The target is adenosylcobinamide kinase from Johnsonella ignava.

Target sequence: MIFVYGGASCGKSEYAENLALNYDKRVYLATMKIYDNTDRAKVKAHQRMRSGKGFRTIECPYNIQKIYVEYNEAVLLECLSNLLANEIFSPTCQNEDDISDAVFTEKADKLYDNILELNMKCRELIVVGNDIFAQTYGFSKAVLLYMKALLYLQNKLIKHADKAIEIICGIPTYCTEKILTGGNL

Starting binder: MEEFEKKFLKKFKEVAKEEGMEYNEEIAGLFFLYYTEPGKKFNIAAQIMEFMKDFTEEDLKALKNIHEKMAKFFEENGKKYEKKLLKEKQ

Folding the sequences together gives this model.
Amino acid sequence: MIFVYGGASCGKSEYAENLALNYDKRVYLATMKIYDNTDRAKVKAHQRMRSGKGFRTIECPYNIQKIYVEYNEAVLLECLSNLLANEIFSPTCQNEDDISDAVFTEKADKLYDNILELNMKCRELIVVGNDIFAQTYGFSKAVLLYMKALLYLQNKLIKHADKAIEIICGIPTYCTEKILTGGNL
Amino acid sequence: MEEFEKKFLKKFKEVAKEEGMEYNEEIAGLFFLYYTEPGKKFNIAAQIMEFMKDFTEEDLKALKNIHEKMAKFFEENGKKYEKKLLKEKQ
């Protein structure tokens, strides 16, 4: 698994797409829920660019571990914030919402396990992280706890990934590899 | 202190005023490091979020808008800093 992260508009998506070009078969795993015409336009624009690069697209806003992929396919997973928000704020998740660190952390841990399960099914899983502060939801106590859970999830992914790559201004500025190679922490 | 850092902090102060938030030098400095400091992004994010615990809902709304404007400012003006990052990673 490769984890690519950075700030908003830092070029992390383009960098991750270029990594996927090293594989013969490429899947773009789209996690965005379409709420309005603005979202739909964004999805279409990205699909046009990716189609020219040989990606096939799977739309899966929930339960990513259940998608069918061939073992020889590389999967580009974008976006973690959508997946976590879908787990925390989804109508299918709960009728008795406790807005707490414990509940949000548990959902982050479940999503982490689902990402690891997906990773076992594909040639390579390339996960694109998110800018913690680039949220589409209005700020509230629940959103702050969500941001904390998103930070927690991405820290777990950094520690698990075979490679974790930070992008600043389109440049890979920091790279970690699994601790078994002598840990650069 | 580098010239780009001074430009960033000046812009942060201007945008904070536009969004109706009192300028906080500490959080502005943390956001500068969040955009620029390699290998520390999530540690710096945790520090920023610790400051946010004391913010009003109005300040949190302002801070979201401030971040969006400052991220765009960094994208547009970060070329000089980009060259520095390349040299340090060689």

All structures and binding effects described here are computed, and none is measured.

Problem: What does K53D + K64L do to the starting binder?

Solution: It is predicted to strengthen binding and becomes the baseline. In binder helix 3, Lys53 sits near the target's like-charged Lys148, whereas Asp53 forms a salt bridge with it. In helix 4, Leu64 gives up lysine's hydrogen bond to the target's Gln135 backbone, keeps Phe139 and adds Phe133 and Met147. Opposite charges and a better hydrophobic fit could both help, but the swaps are not tested separately.

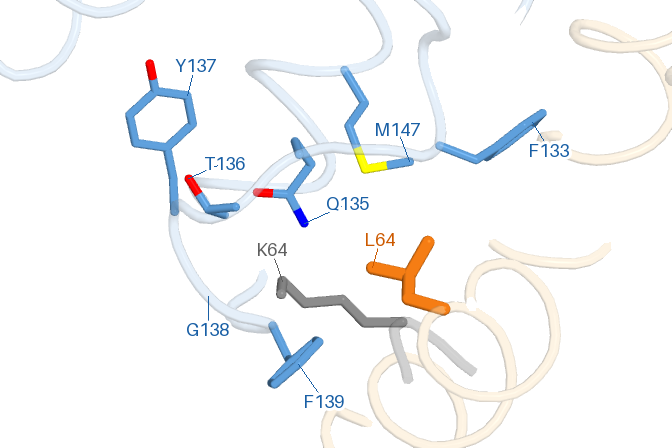
K64L near target Phe133, Gln135, Phe139 and Met147, with the old side chain gray, the new one orange and target residues blue. In every panel, a dashed line is a polar contact in that particular model; only those that persist from model to model count as bonds in the text.

Problem: How does M49F + E75Q compare with this baseline?

Solution: Predicted binding is about the same, so the baseline stays. In helix 3, Met49 lies against target Phe133, Met147, Lys148 and Leu151, and the larger Phe49 also reaches Ile132 and Leu144. In helix 4, either residue at 75 only grazes target Ser9. Wider contact need not improve the prediction.

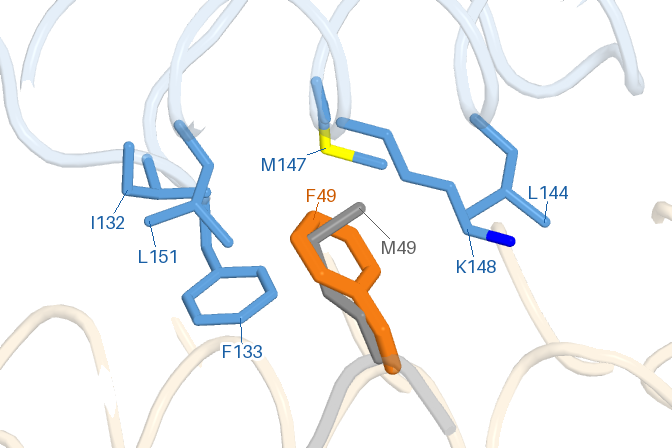
M49F among target Ile132, Phe133, Leu144, Met147, Lys148 and Leu151.

Problem: What about Y35L + E75Q?

Solution: The calculation has no real preference, and neither swap is kept. Leu35 in helix 2 skims target Ile168, as tyrosine does. Gln75 now hydrogen-bonds to the target's Ala8 backbone, without an overall gain.

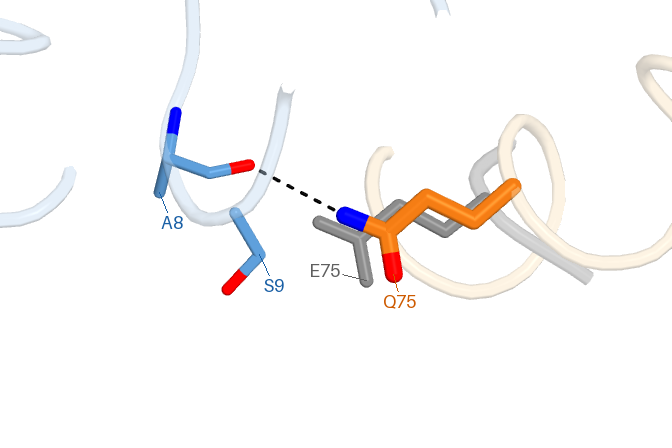
E75Q beside target Ala8 and Ser9.

Problem: What follows from A45L + M49F?

Solution: The variant is strongly disfavored by the calculation and is dropped. In the baseline, binder Ala45 and Met49, one turn apart on helix 3, both touch target Phe133. The variant has no reliable modelled arrangement, so its contacts are unknown. Since M49F is tolerated earlier, Leu45 may be too bulky, alone or beside Phe49.

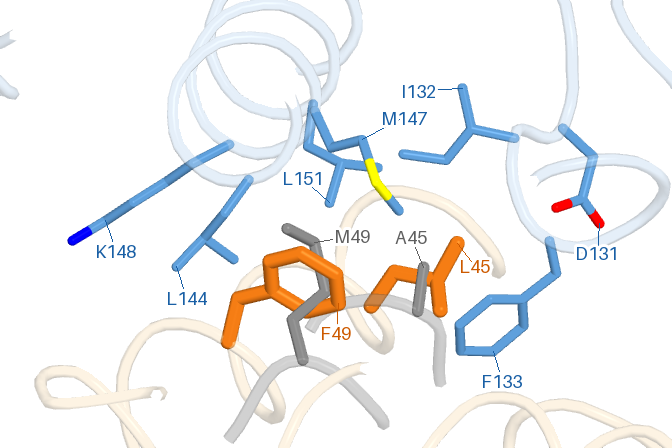
A45L + M49F near target Ile132, Phe133, Met147 and Leu151.

Problem: How does M49F + L60N fare?

Solution: The modelled interaction gets stronger, making this the baseline. Phe49 again adds target Ile132 and Leu144, and binder Ala45 now meets both Ile132 and Leu151. Polar Asn60 in helix 4 rests against target Phe139, as leucine does. M49F brings no gain alongside E75Q, so L60N or the combination may matter, though the contacts do not show why.

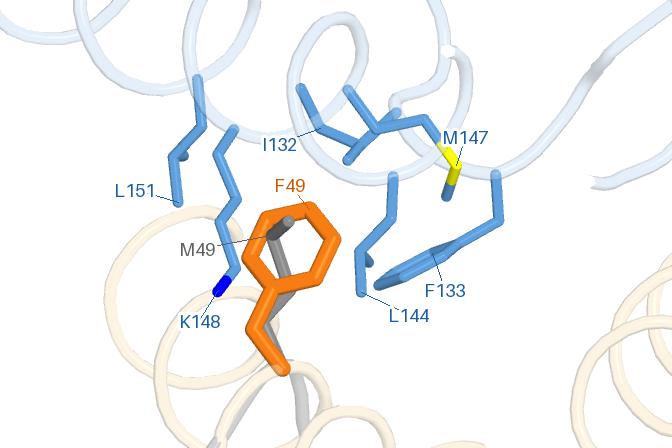
M49F with target Ile132, Phe133, Leu144, Met147, Lys148 and Leu151.

Problem: What is the effect of F42G + E82K?

Solution: Predicted binding hardly moves, and the baseline stands. Phe42 in helix 3 contacts target Tyr5, Ile132, Leu151, Gln154, Asn155 and Ile158, while glycine merely brushes Leu151 and Asn155. Lys82 in helix 4 keeps glutamate's contact with target Ile171. The contacts do not explain why losing the ring costs so little.

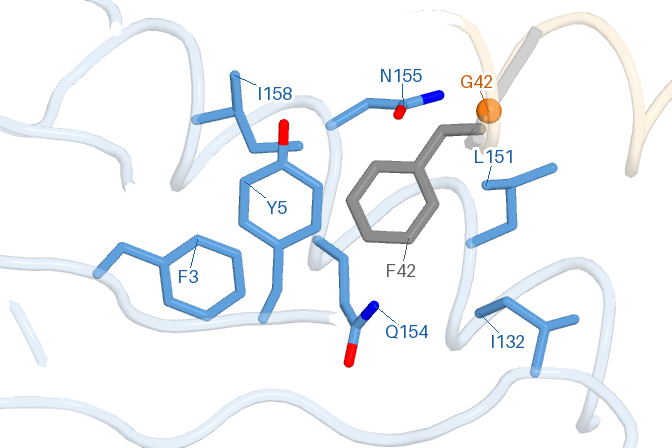
F42G facing target Tyr5, Ile132, Leu151, Gln154, Asn155 and Ile158.

Problem: Where does E75Q + E82M lead?

Solution: This variant is predicted to bind more tightly and takes over as the baseline. Glu75 leans on target Ser9, whereas Gln75, whose amide can donate hydrogen bonds, bonds to the Ala8 and Ser9 backbone. Position 82 trades target Ile171 for Ile168, a plausible partner for nonpolar methionine. Binder Lys41 loses its salt bridge to target Glu166. Earlier E75Q variants show no gain, which points to Met82 or the pairing without settling it.

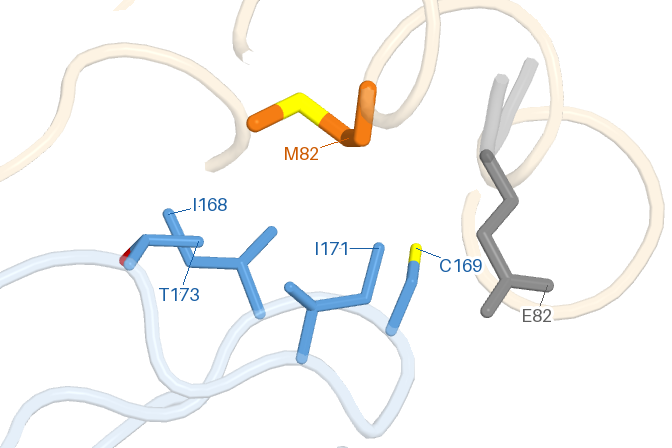
E82M near target Ile168, Cys169, Ile171 and Thr173, with the earlier binder superposed on the variant's pose.

Problem: What happens with F49M + N65A?

Solution: The modelled interaction is essentially unchanged, and the baseline remains. Met49 now reaches the same target residues as Phe49, suggesting that an aromatic ring is optional here. Position 65 in helix 4 has no lasting target contact as asparagine or alanine.

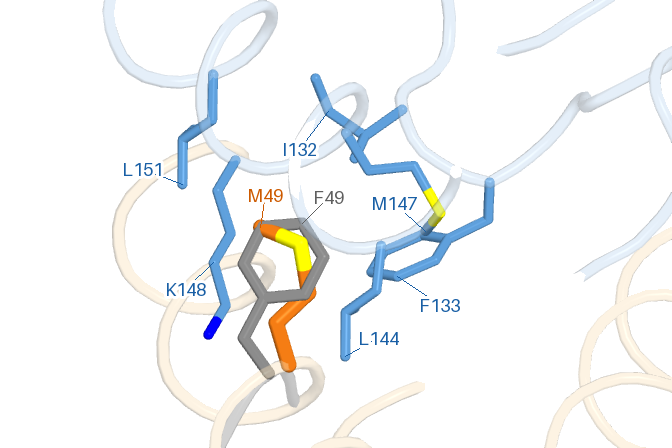
F49M amid target Ile132, Phe133, Leu144, Met147, Lys148 and Leu151.

Problem: How does the calculation treat T36S + K41V?

Solution: It comes out about level and is not adopted. Position 36 in helix 2 grazes target Ile168 either way. In helix 3, Val41 keeps lysine's contact with target Gly6 and exchanges Glu166 for Tyr5, so a positive charge seems dispensable.

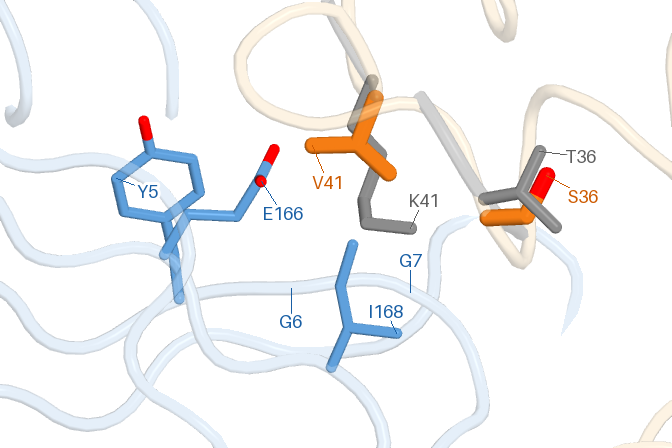
T36S + K41V near target Tyr5, Gly6, Glu166 and Ile168.

Problem: What comes of A46M + N65R?

Solution: Predicted affinity holds steady, as does the baseline. In helix 3, the longer Met46 settles against target Leu151, which alanine scarcely reaches. Arg65, like asparagine, finds no steady partner on the target.

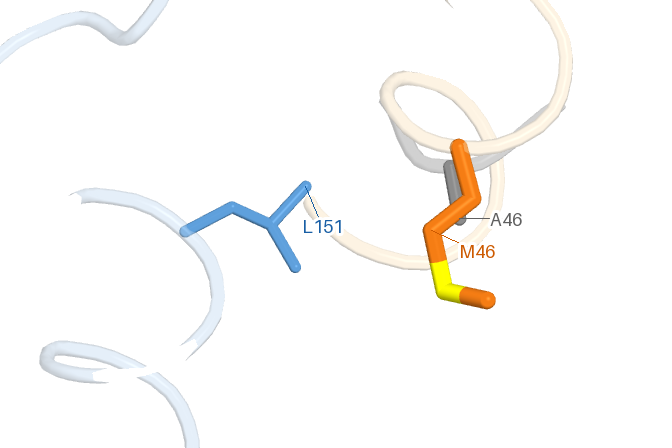
A46M beside target Leu151.

Problem: And K41S + E57D?

Solution: The calculation neither favors nor disfavors it, so it is set aside. Ser41 replaces lysine's contacts with target Gly6 and Glu166 by a hydrogen bond to Glu166. In helix 4, Asp57 keeps glutamate's charge and its contact with target Phe139.

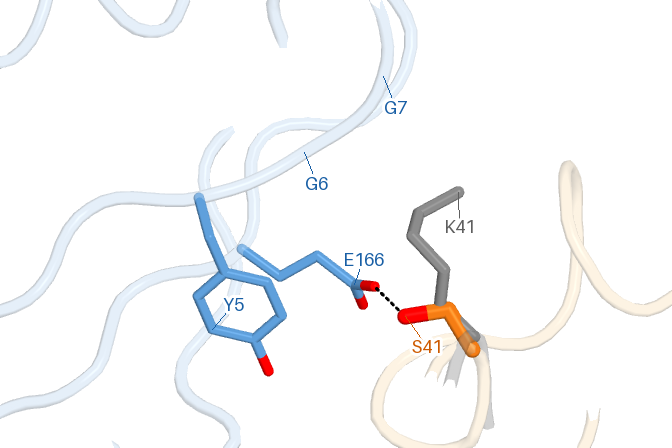
K41S near target Tyr5, Gly6, Gly7 and Glu166.

Problem: What does F49I + Q75M change?

Solution: Predicted binding changes little, and neither swap carries forward. Shorter, branched Ile49 retains only target Phe133 and Lys148. Met75 exchanges glutamine's backbone hydrogen bonds for contact with target Ser9, Cys10 and Cys169. Either both swaps are mild or their effects cancel.

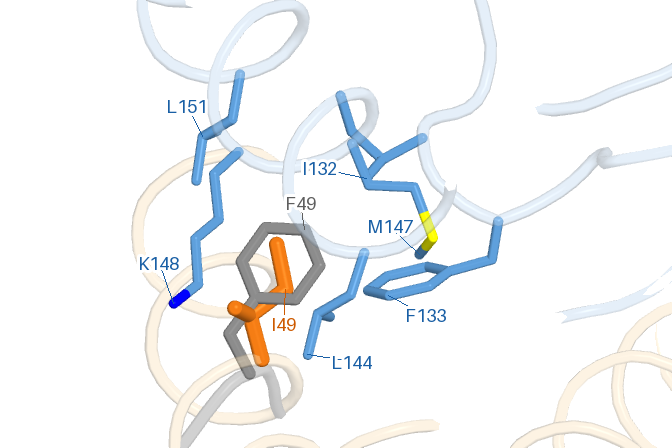
F49I opposite target Ile132, Phe133, Leu144, Met147, Lys148 and Leu151.

Problem: How does E37A + F74T turn out?

Solution: The modelled interaction is about as strong as before, leaving the baseline in place. Binder loop position 37 hardly meets target Glu166 in either form. Phe74 in helix 4 covers target Ile168 and Cys169, while small Thr74 just brushes Cys169. New contacts, including binder Met82 with Cys169, may compensate.

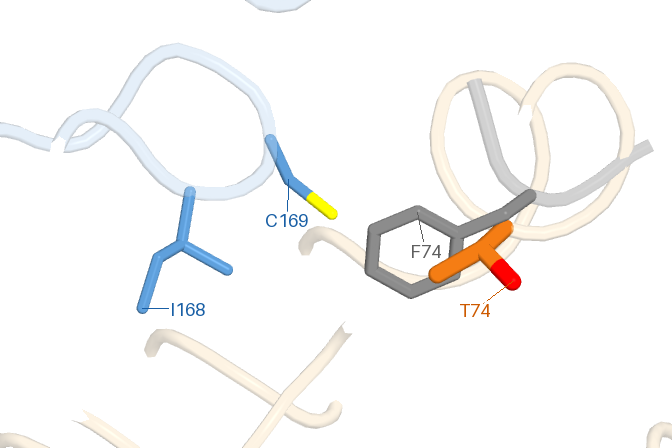
F74T beside target Ile168 and Cys169.

Problem: What results from K41L + F42Y?

Solution: The variant is predicted to bind much as the baseline does and is not retained. Leu41, like valine, trades target Glu166 for Tyr5. Tyr42 preserves the ring's contacts and its hydroxyl allows a hydrogen bond to target Gln154, perhaps worth little because water can satisfy those groups too.

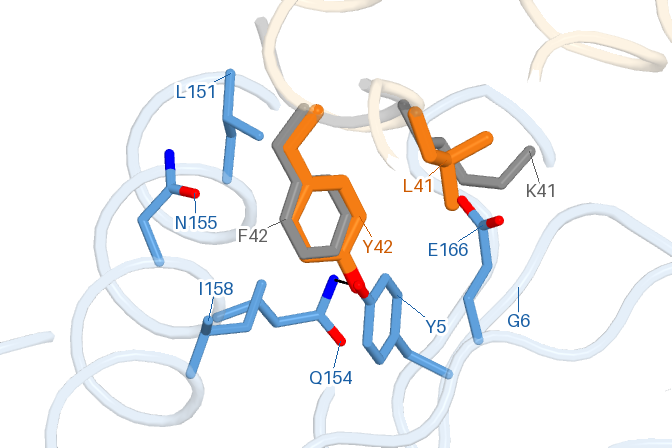
K41L + F42Y near target Tyr5, Gly6, Leu151, Gln154 and Glu166.

Problem: What do we get from Y35F + E57D?

Solution: There is no appreciable predicted difference, and the baseline holds. Phe35 stays at the fringe of target Ile168 without tyrosine's hydroxyl, and Asp57 still touches target Phe139. Both swaps are conservative and preserve their local contacts.

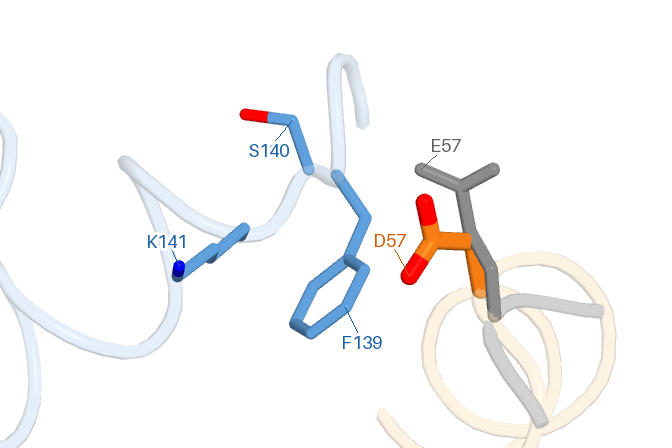
E57D near target Phe139, Ser140 and Lys141.

The best design carries M49F + K53D + L60N + K64L + E75Q + E82M. It is predicted to bind far more tightly than the starting binder, with a confidently modelled interface.

Final binder: MEEFEKKFLKKFKEVAKEEGMEYNEEIAGLFFLYYTEPGKKFNIAAQIFEFMDDFTEEDNKALLNIHEKMAKFFQENGKKYMKKLLKEKQ

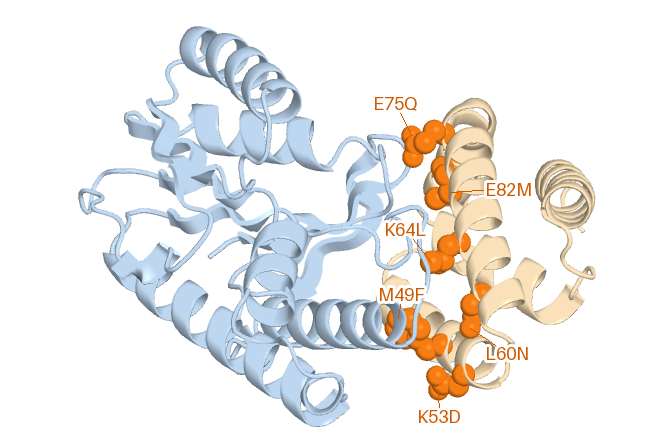
The final complex, with the target pale blue, the binder pale orange and side chains that differ from the start as orange spheres.

The predictions favor a largely hydrophobic surface around target Phe133, supplied by binder Phe31, Ala45, Ile48, Phe49, Met52 and Leu64. Position 49 accepts phenylalanine or methionine, and isoleucine in the pairing tried. Binder Tyr34 and His67 also touch Phe133 and hydrogen-bond to target Asp131, though neither is varied. Favored designs place an acid at 53 opposite target Lys148 and leucine at 64 against target Phe139 and Met147, with polar Asn60 also beside Phe139. Further along helix 4, they pair Gln75, bonding to the target's Ala8 and Ser9 backbone, with nonpolar Met82 against target Ile168. Each gain comes from paired swaps, so individual credit remains uncertain.

Binder positions 35, 41, 42 and 65 tolerate varied side chains in the combinations tried, even though Phe42 covers a broad patch of the target. The predictions argue most strongly against leucine at 45 together with Phe49, and more tentatively against keeping lysines at 53 and 64.